# Changes to a minibinder for a Nocardioides DUF1876 protein

The target is a DUF1876 domain-containing protein from Nocardioides.

Target sequence: MKDKTWNVTIAIHEDGDDTHVDAVLELDNKLEVRGRGMSRRNPRDDSEPLIGDELAAARALSDLAHQLLSRAAWDIEAKTHVPAKSLAL

Starting binder: SAVRRVVRRLRRVARGYSREAQEKLEEILETILREHPGASLEEFRALFANLFLGAEFEDQEEKRALNEAARRVFREALAAQ

This is the structural model for those sequences.
Amino acid sequence: MKDKTWNVTIAIHEDGDDTHVDAVLELDNKLEVRGRGMSRRNPRDDSEPLIGDELAAARALSDLAHQLLSRAAWDIEAKTHVPAKSLAL
Amino acid sequence: SAVRRVVRRLRRVARGYSREAQEKLEEILETILREHPGASLEEFRALFANLFLGAEFEDQEEKRALNEAARRVFREALAAQ
Repeated sequence: MKDKTWNVTIAIHEDGDDTHVDAVLELDNKLEVRGRGMSRRNPRDDSEPLIGDELAAARALSDLAHQLLSRAAWDIEAKTHVPAKSLAL
Repeated sequence: SAVRRVVRRLRRVARGYSREAQEKLEEILETILREHPGASLEEFRALFANLFLGAEFEDQEEKRALNEAARRVFREALAAQ
């Protein structure tokens, strides 16, 4: 039986009405996969900053998933030399 | 050489993409060619994949499309060997 744990760090950077998020997955061998997301708050809206964080984080995680799929496609084709099937979320 | 043919094809494919994409691709290609002039096609592919995956694009969907196109170029070049 083999169990693996990966860690994803979600770094949130708020700059005025803009929120930028990096989602960083550390793979084995210190390789990293990164996704990025952002959101922009309407300055007339007194909505909570957490909503902006949630949206930007969700976007960063979605981008991370796509980056990981892209990496997997390169890795599969390095082994098989046959087109990786279309990978989708 | 096989590497030179791949470089020409990647540049040709990139003409269908934004100026940002073309510039990032060119930077990647020049970096590998400068730093690894004797790379085999398989070594070149591995270096390209790593640099391309790490490159930051403003248009994330364009990056994904170019990634798929680049993988196709390398697949075809490797199959021809």

All structures and outcomes here come from computed predictions, with no affinity measured.

## 1. K to R at position 63

Changing K to R at position 63, in the binder's fourth helix, improves predicted binding over the starting design. Lysine hydrogen-bonds to target Q67. Arginine keeps that bond, packs against Q67 and adds a salt bridge to target D63, probably because its broad guanidinium group can serve both neighbors. Elsewhere, the backbone of binder L53 gains a hydrogen bond to Q67, while binder N67 loses its bonds to target S70 and W74. This variant becomes the working design.

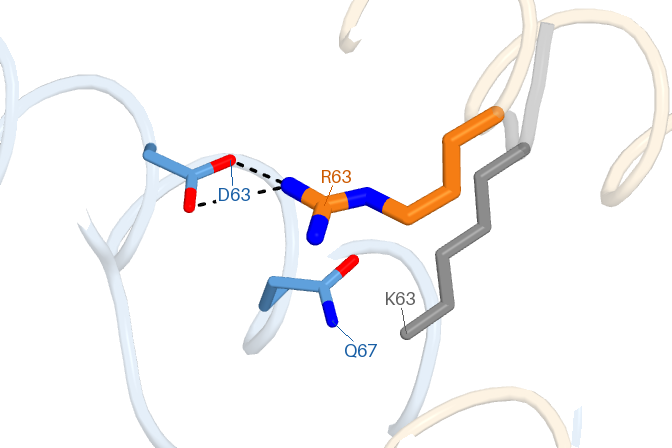
K to R at position 63, with the old side chain gray, the new one orange and target D63 and Q67 blue. These views use one predicted model apiece and draw its polar contacts as dashes; the discussion ignores those that don't recur across predictions.

## 2. G to A at position 54

For predicted binding, G to A at position 54 is neutral. Neither residue makes steady target contact from this spot in the third helix, although binder N67 regains its hydrogen bond to target W74. Glycine stays.

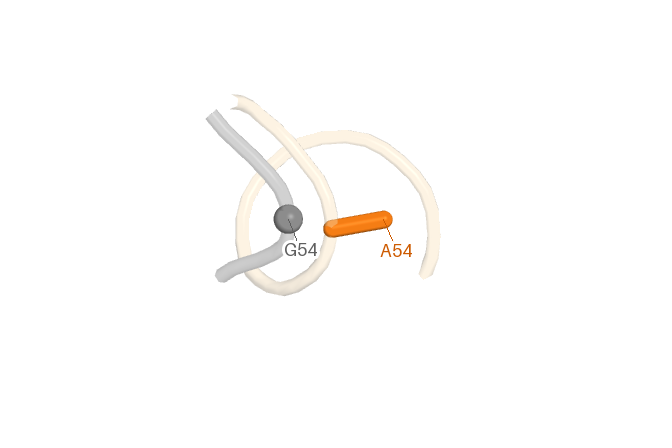
G to A at position 54, with no target residue near enough to draw.

## 3. A to S at position 70

The binder bearing A to S at position 70 is predicted to engage the target as tightly as the working design does. Both small side chains rest against target W74 from the fourth helix, and the added hydroxyl finds no partner on the target. Alanine is retained.

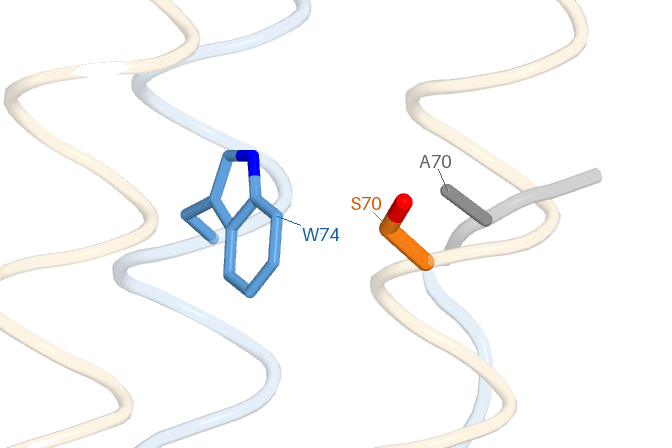
A to S at position 70, beside target W74.

## 4. N to H at position 67

Under N to H at position 67, predicted binding is far worse. Asparagine only grazes target S70 and W74 in the working design, yet histidine leaves the complex without a reliable modelled arrangement. The ring may be too bulky for this part of the fourth helix. Asparagine stays.

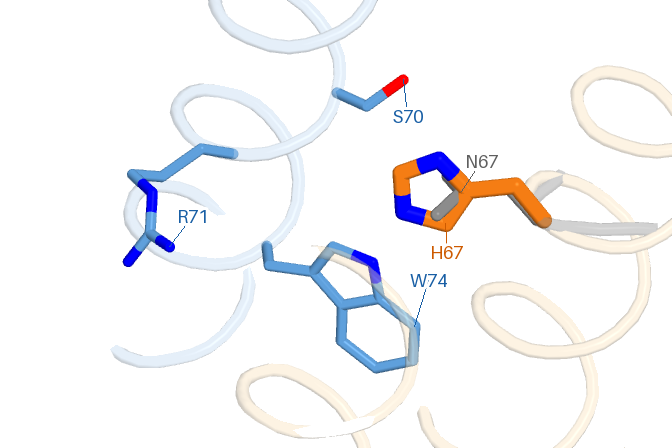
N to H at position 67, overlaid on the earlier design's pose with target S70, R71 and W74.

## 5. R to L at position 45

After R to L at position 45, the binder is expected to hold the target much more loosely than the working design does. From the third helix, arginine lies against target W74 and A78 and hydrogen-bonds to the W74 backbone. Leucine is shorter and has no side-chain donor, which may explain why the variant cannot be placed with confidence. The change is discarded.

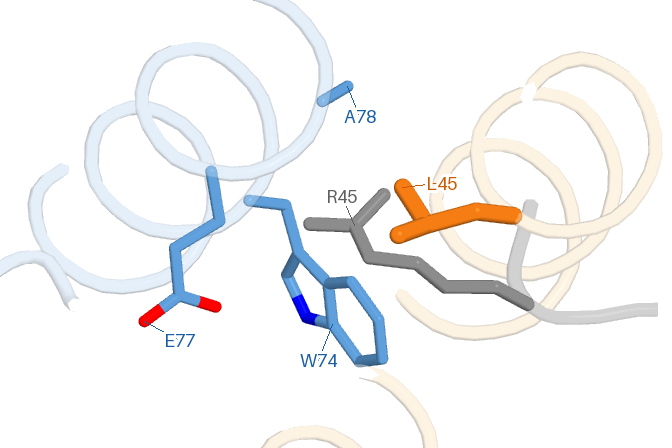
R to L at position 45, near target W74, E77 and A78.

## 6. R to K at position 45

The variant with R to K at position 45 will presumably bind far more weakly than the working design. Lysine preserves the positive charge, but again no dependable binding geometry emerges. Charge alone thus seems insufficient: arginine's reach and flat end may be what let it pack on target W74 while bonding to its backbone. Arginine stays.

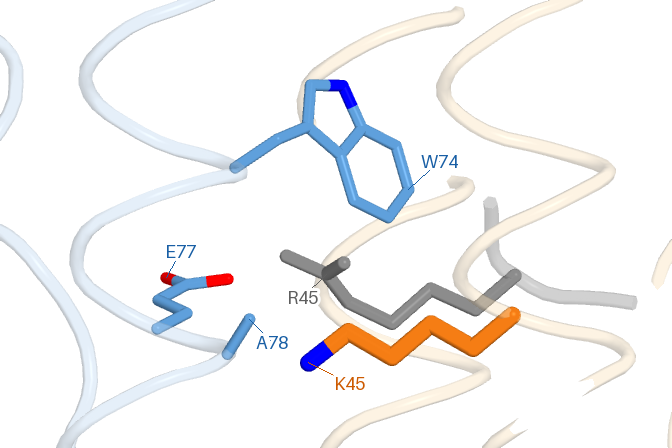
R to K at position 45, near target W74, E77 and A78.

## 7. R to Y at position 71

Set against the working design, R to Y at position 71 is predicted to bind far worse. This arginine in the fourth helix packs against target A73, W74 and E77 and forms a salt bridge with E77. With tyrosine, the binder's placement becomes uncertain, plausibly because a rigid, neutral ring can neither follow the same path nor pair with the charge. The change is dropped.

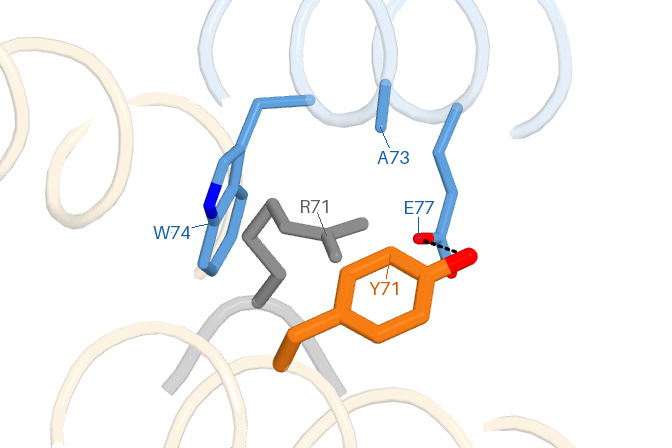
R to Y at position 71, with target A73, W74 and E77.

## 8. L to F at position 53

For predicted binding, L to F at position 53 is highly beneficial. Leucine, in the third helix, packs on target S70, R71 and W74. Phenylalanine keeps these contacts and extends to V33 and Q67, spanning the target's helix and a neighboring strand. Its backbone now hydrogen-bonds to the backbone of target R34, where leucine's bonded to Q67.

Nearby, the backbone of binder G54 bonds to target E32 and R34, and binder N50 packs on target L31. Binder E56 stops packing on target R36, binder Q60 loses its bond to the R36 backbone, and binder R63 loses its bond to Q67. The larger ring appears to seat the binder against the strand, outweighing those losses. The working design now carries R63 and F53.

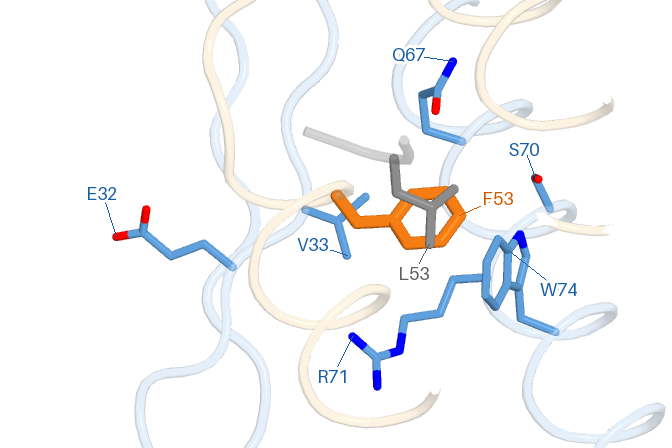
L to F at position 53, among target E32, V33, Q67, S70, R71 and W74.

## 9. F to I at position 53

The binder bearing F to I at position 53 is predicted to engage the target far less tightly than the working design does. The ring's packing from target V33 to W74 gives way to a complex with no trustworthy arrangement. Since the equally sized leucine supports a defined interface, isoleucine's branching next to the backbone may matter as well as the lost bulk. Phenylalanine stays.

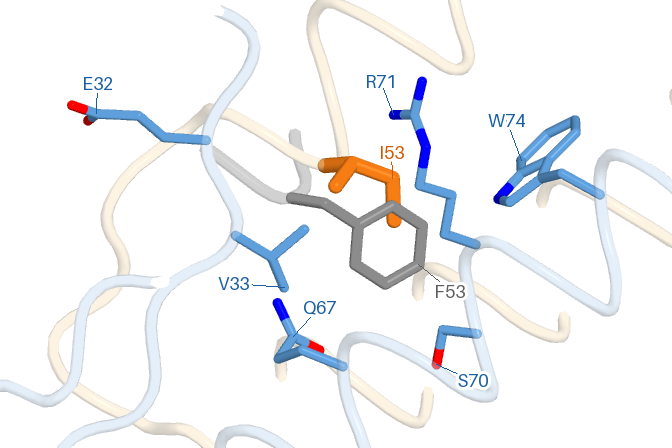
F to I at position 53, among target E32, V33, Q67, S70, R71 and W74.

## 10. R to Y at position 75

Under R to Y at position 75, predicted binding is essentially unaffected. Late in the fourth helix, a salt bridge to target E77 is exchanged for ring packing on E77, V82 and P83, and binder E68 gains a hydrogen bond to target S86. The gains seem to offset the lost charge pair. Arginine is kept.

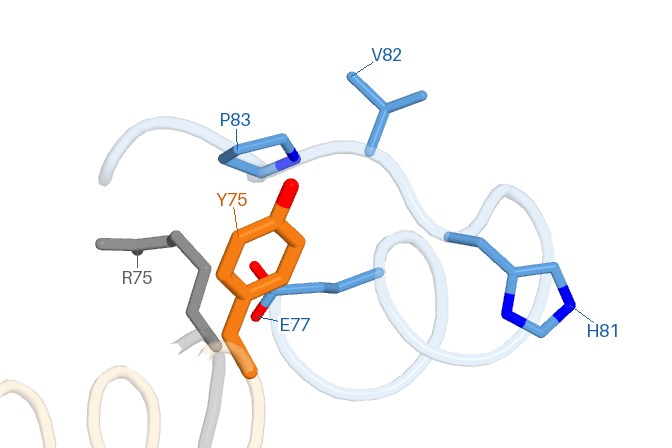
R to Y at position 75, with target E77, H81, V82 and P83.

## 11. R to H at position 64

After R to H at position 64, the binder is expected to hold on about as tightly as the working design does. Arginine, in the fourth helix, forms a salt bridge with target D63 and packs on H66, while histidine makes no lasting contact. These interactions appear dispensable, perhaps because binder R63 also pairs with D63. The change is not adopted.

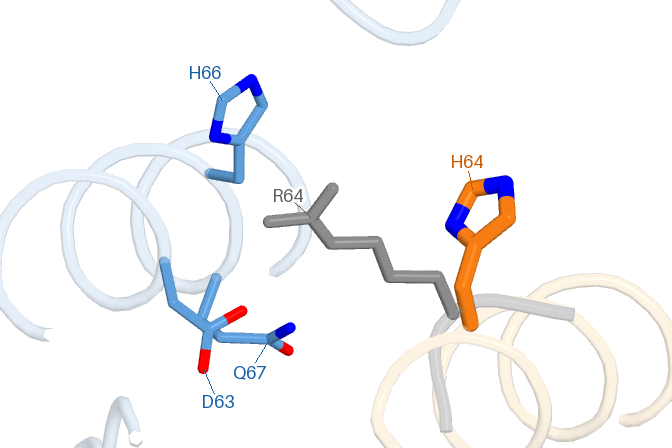
R to H at position 64, near target D63, H66 and Q67.

## 12. A to H at position 55

The variant with A to H at position 55 will presumably bind far more weakly than the working design. Either residue only brushes target R34 from the loop between the third and fourth helices. Binder E56 comes close to the like-charged target D22, and binder Q60 stops packing on target R36. The loop may be displaced, but these contacts do not fully explain so large a loss. Alanine stays.

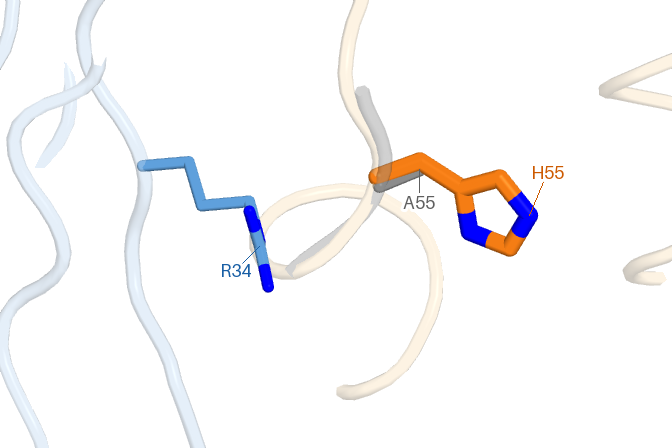
A to H at position 55, beside target R34.

## 13. R to H at position 45

Compared with the working design, R to H at position 45 gives worse predicted binding. Histidine preserves the packing on target W74 and A78 but loses the hydrogen bond to the W74 backbone. Extra packing by binder R75 and L78 does not compensate. Together with the leucine and lysine results, this suggests that the site favors arginine's combination of a flat surface and a far-reaching donor. Arginine is retained.

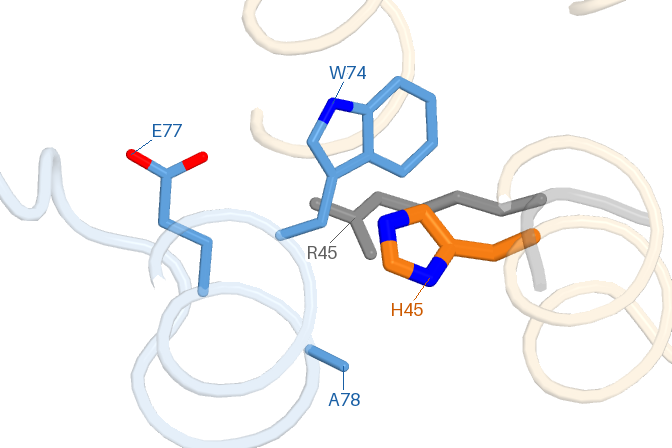
R to H at position 45, near target W74, E77 and A78.

## 14. Q to I at position 60

For predicted binding, Q to I at position 60 is beneficial. Both residues pack on target R36 and D63 from the start of the fourth helix. Glutamine no longer hydrogen-bonds to the target in the working design, so a nonpolar side chain may better suit the carbon portions of these charged neighbors. Binder R63 also trades a bond to the target's R34 backbone for one to Q67. I60 joins R63 and F53 in the working design.

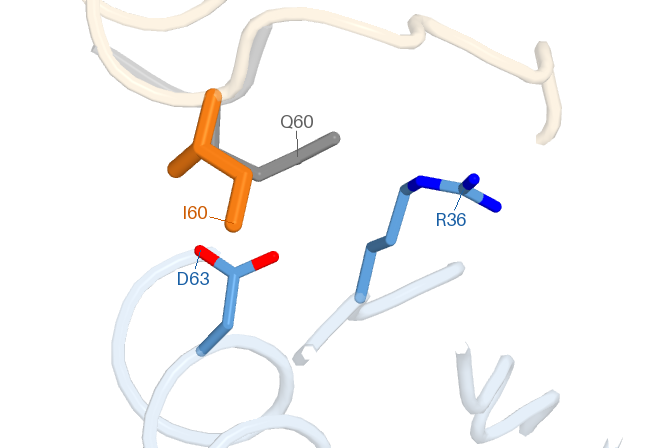
Q to I at position 60, with target R36 and D63.

## 15. R to Y at position 64

The binder bearing R to Y at position 64 is predicted to engage the target less tightly than the working design does. Tyrosine still packs on target H66 and replaces the salt bridge to D63 with a hydrogen bond. Because histidine gave up that bridge without penalty, the larger ring is a likelier cause than the lost charge. Binder N67 also stops packing on target W74, although binder R45 gains a salt bridge to target E77. Arginine stays.

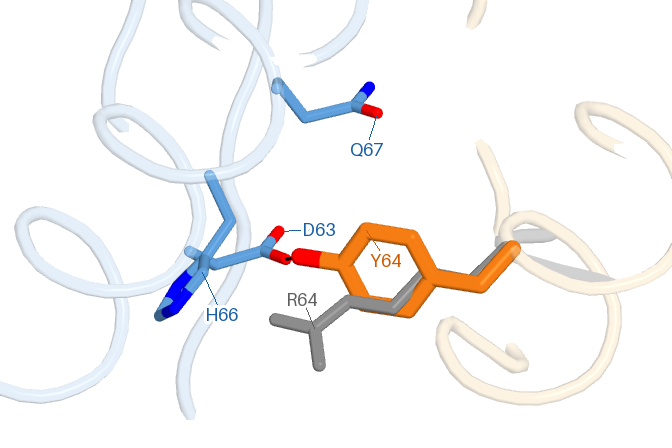
R to Y at position 64, near target D63, H66 and Q67.

## 16. E to I at position 42

Under E to I at position 42, predicted binding is about the same. Glutamate makes no steady contact from the third helix, and isoleucine merely skims target A78, probably burying too little surface to matter. The change is left out.

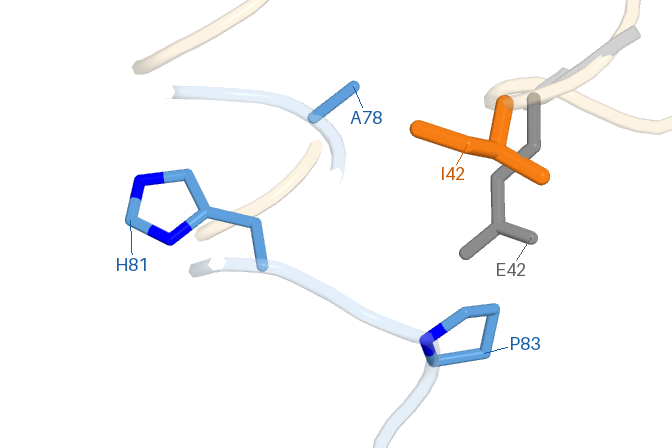
E to I at position 42, near target A78, H81 and P83.

## 17. E to F at position 68

After E to F at position 68, the binder is expected to hold on more loosely than the working design does. Glutamate lightly touches target S70 and S86 from the fourth helix, whereas phenylalanine finds no stable partner. Binder N67 loses its bond to S70 and its packing on target W74, and binder R71 stops packing on target E77, suggesting that the ring unsettles its neighbors. Glutamate stays.

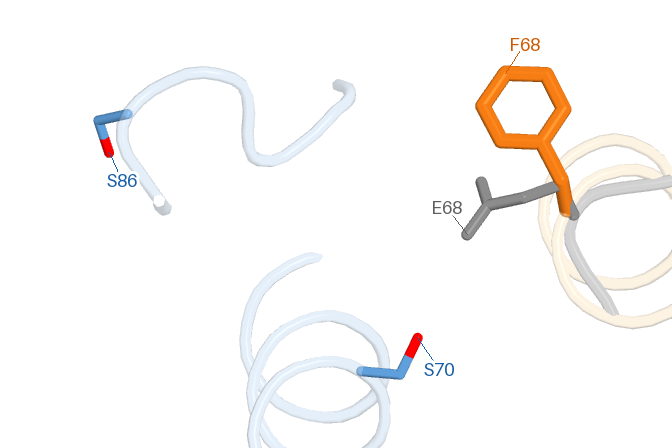
E to F at position 68, with target S70 and S86.

## 18. E to D at position 58

The variant with E to D at position 58 will presumably bind on par with the working design. In the loop, glutamate has only slight contact with target R36, while aspartate forms a salt bridge with it. Binder E68 also gains a hydrogen bond to target S86. Water may compete for these polar contacts, limiting their value. Glutamate is kept.

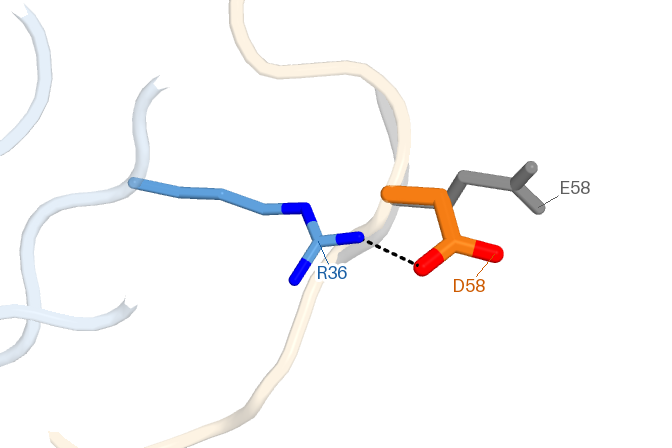
E to D at position 58, beside target R36.

## What the target asks of a binder

The best design carries K to R at position 63, L to F at position 53 and Q to I at position 60. It has a confidently modelled interface and far better predicted binding than the starting design.

Final binder: SAVRRVVRRLRRVARGYSREAQEKLEEILETILREHPGASLEEFRALFANLFFGAEFEDIEERRALNEAARRVFREALAAQ

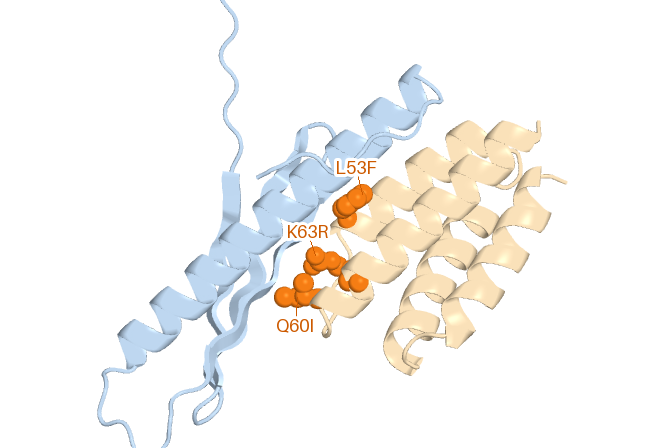
The whole final complex, with the target pale blue, the binder pale orange and side chains that differ from the start as orange spheres.

The predictions favor a binder that surrounds target W74, here with R45, F48, A49, F53, N67, A70, R71 and F74. They prefer phenylalanine at position 53, bridging the target's helix and strand while the binder's backbone bonds to E32 and R34. Arginine is favored at 45 to reach the target's W74 backbone, at 71 to pair with E77, and at 63 to engage D63 and Q67. Position 60 prefers nonpolar isoleucine against target R36 and D63, and alanine or serine serves at 70.

The predictions argue against replacing binder R45 or R71, against isoleucine at 53, and against histidine at 55 or 67, tyrosine at 64 and phenylalanine at 68. An added salt bridge at 58 or a light nonpolar touch at 42 brings no computed gain.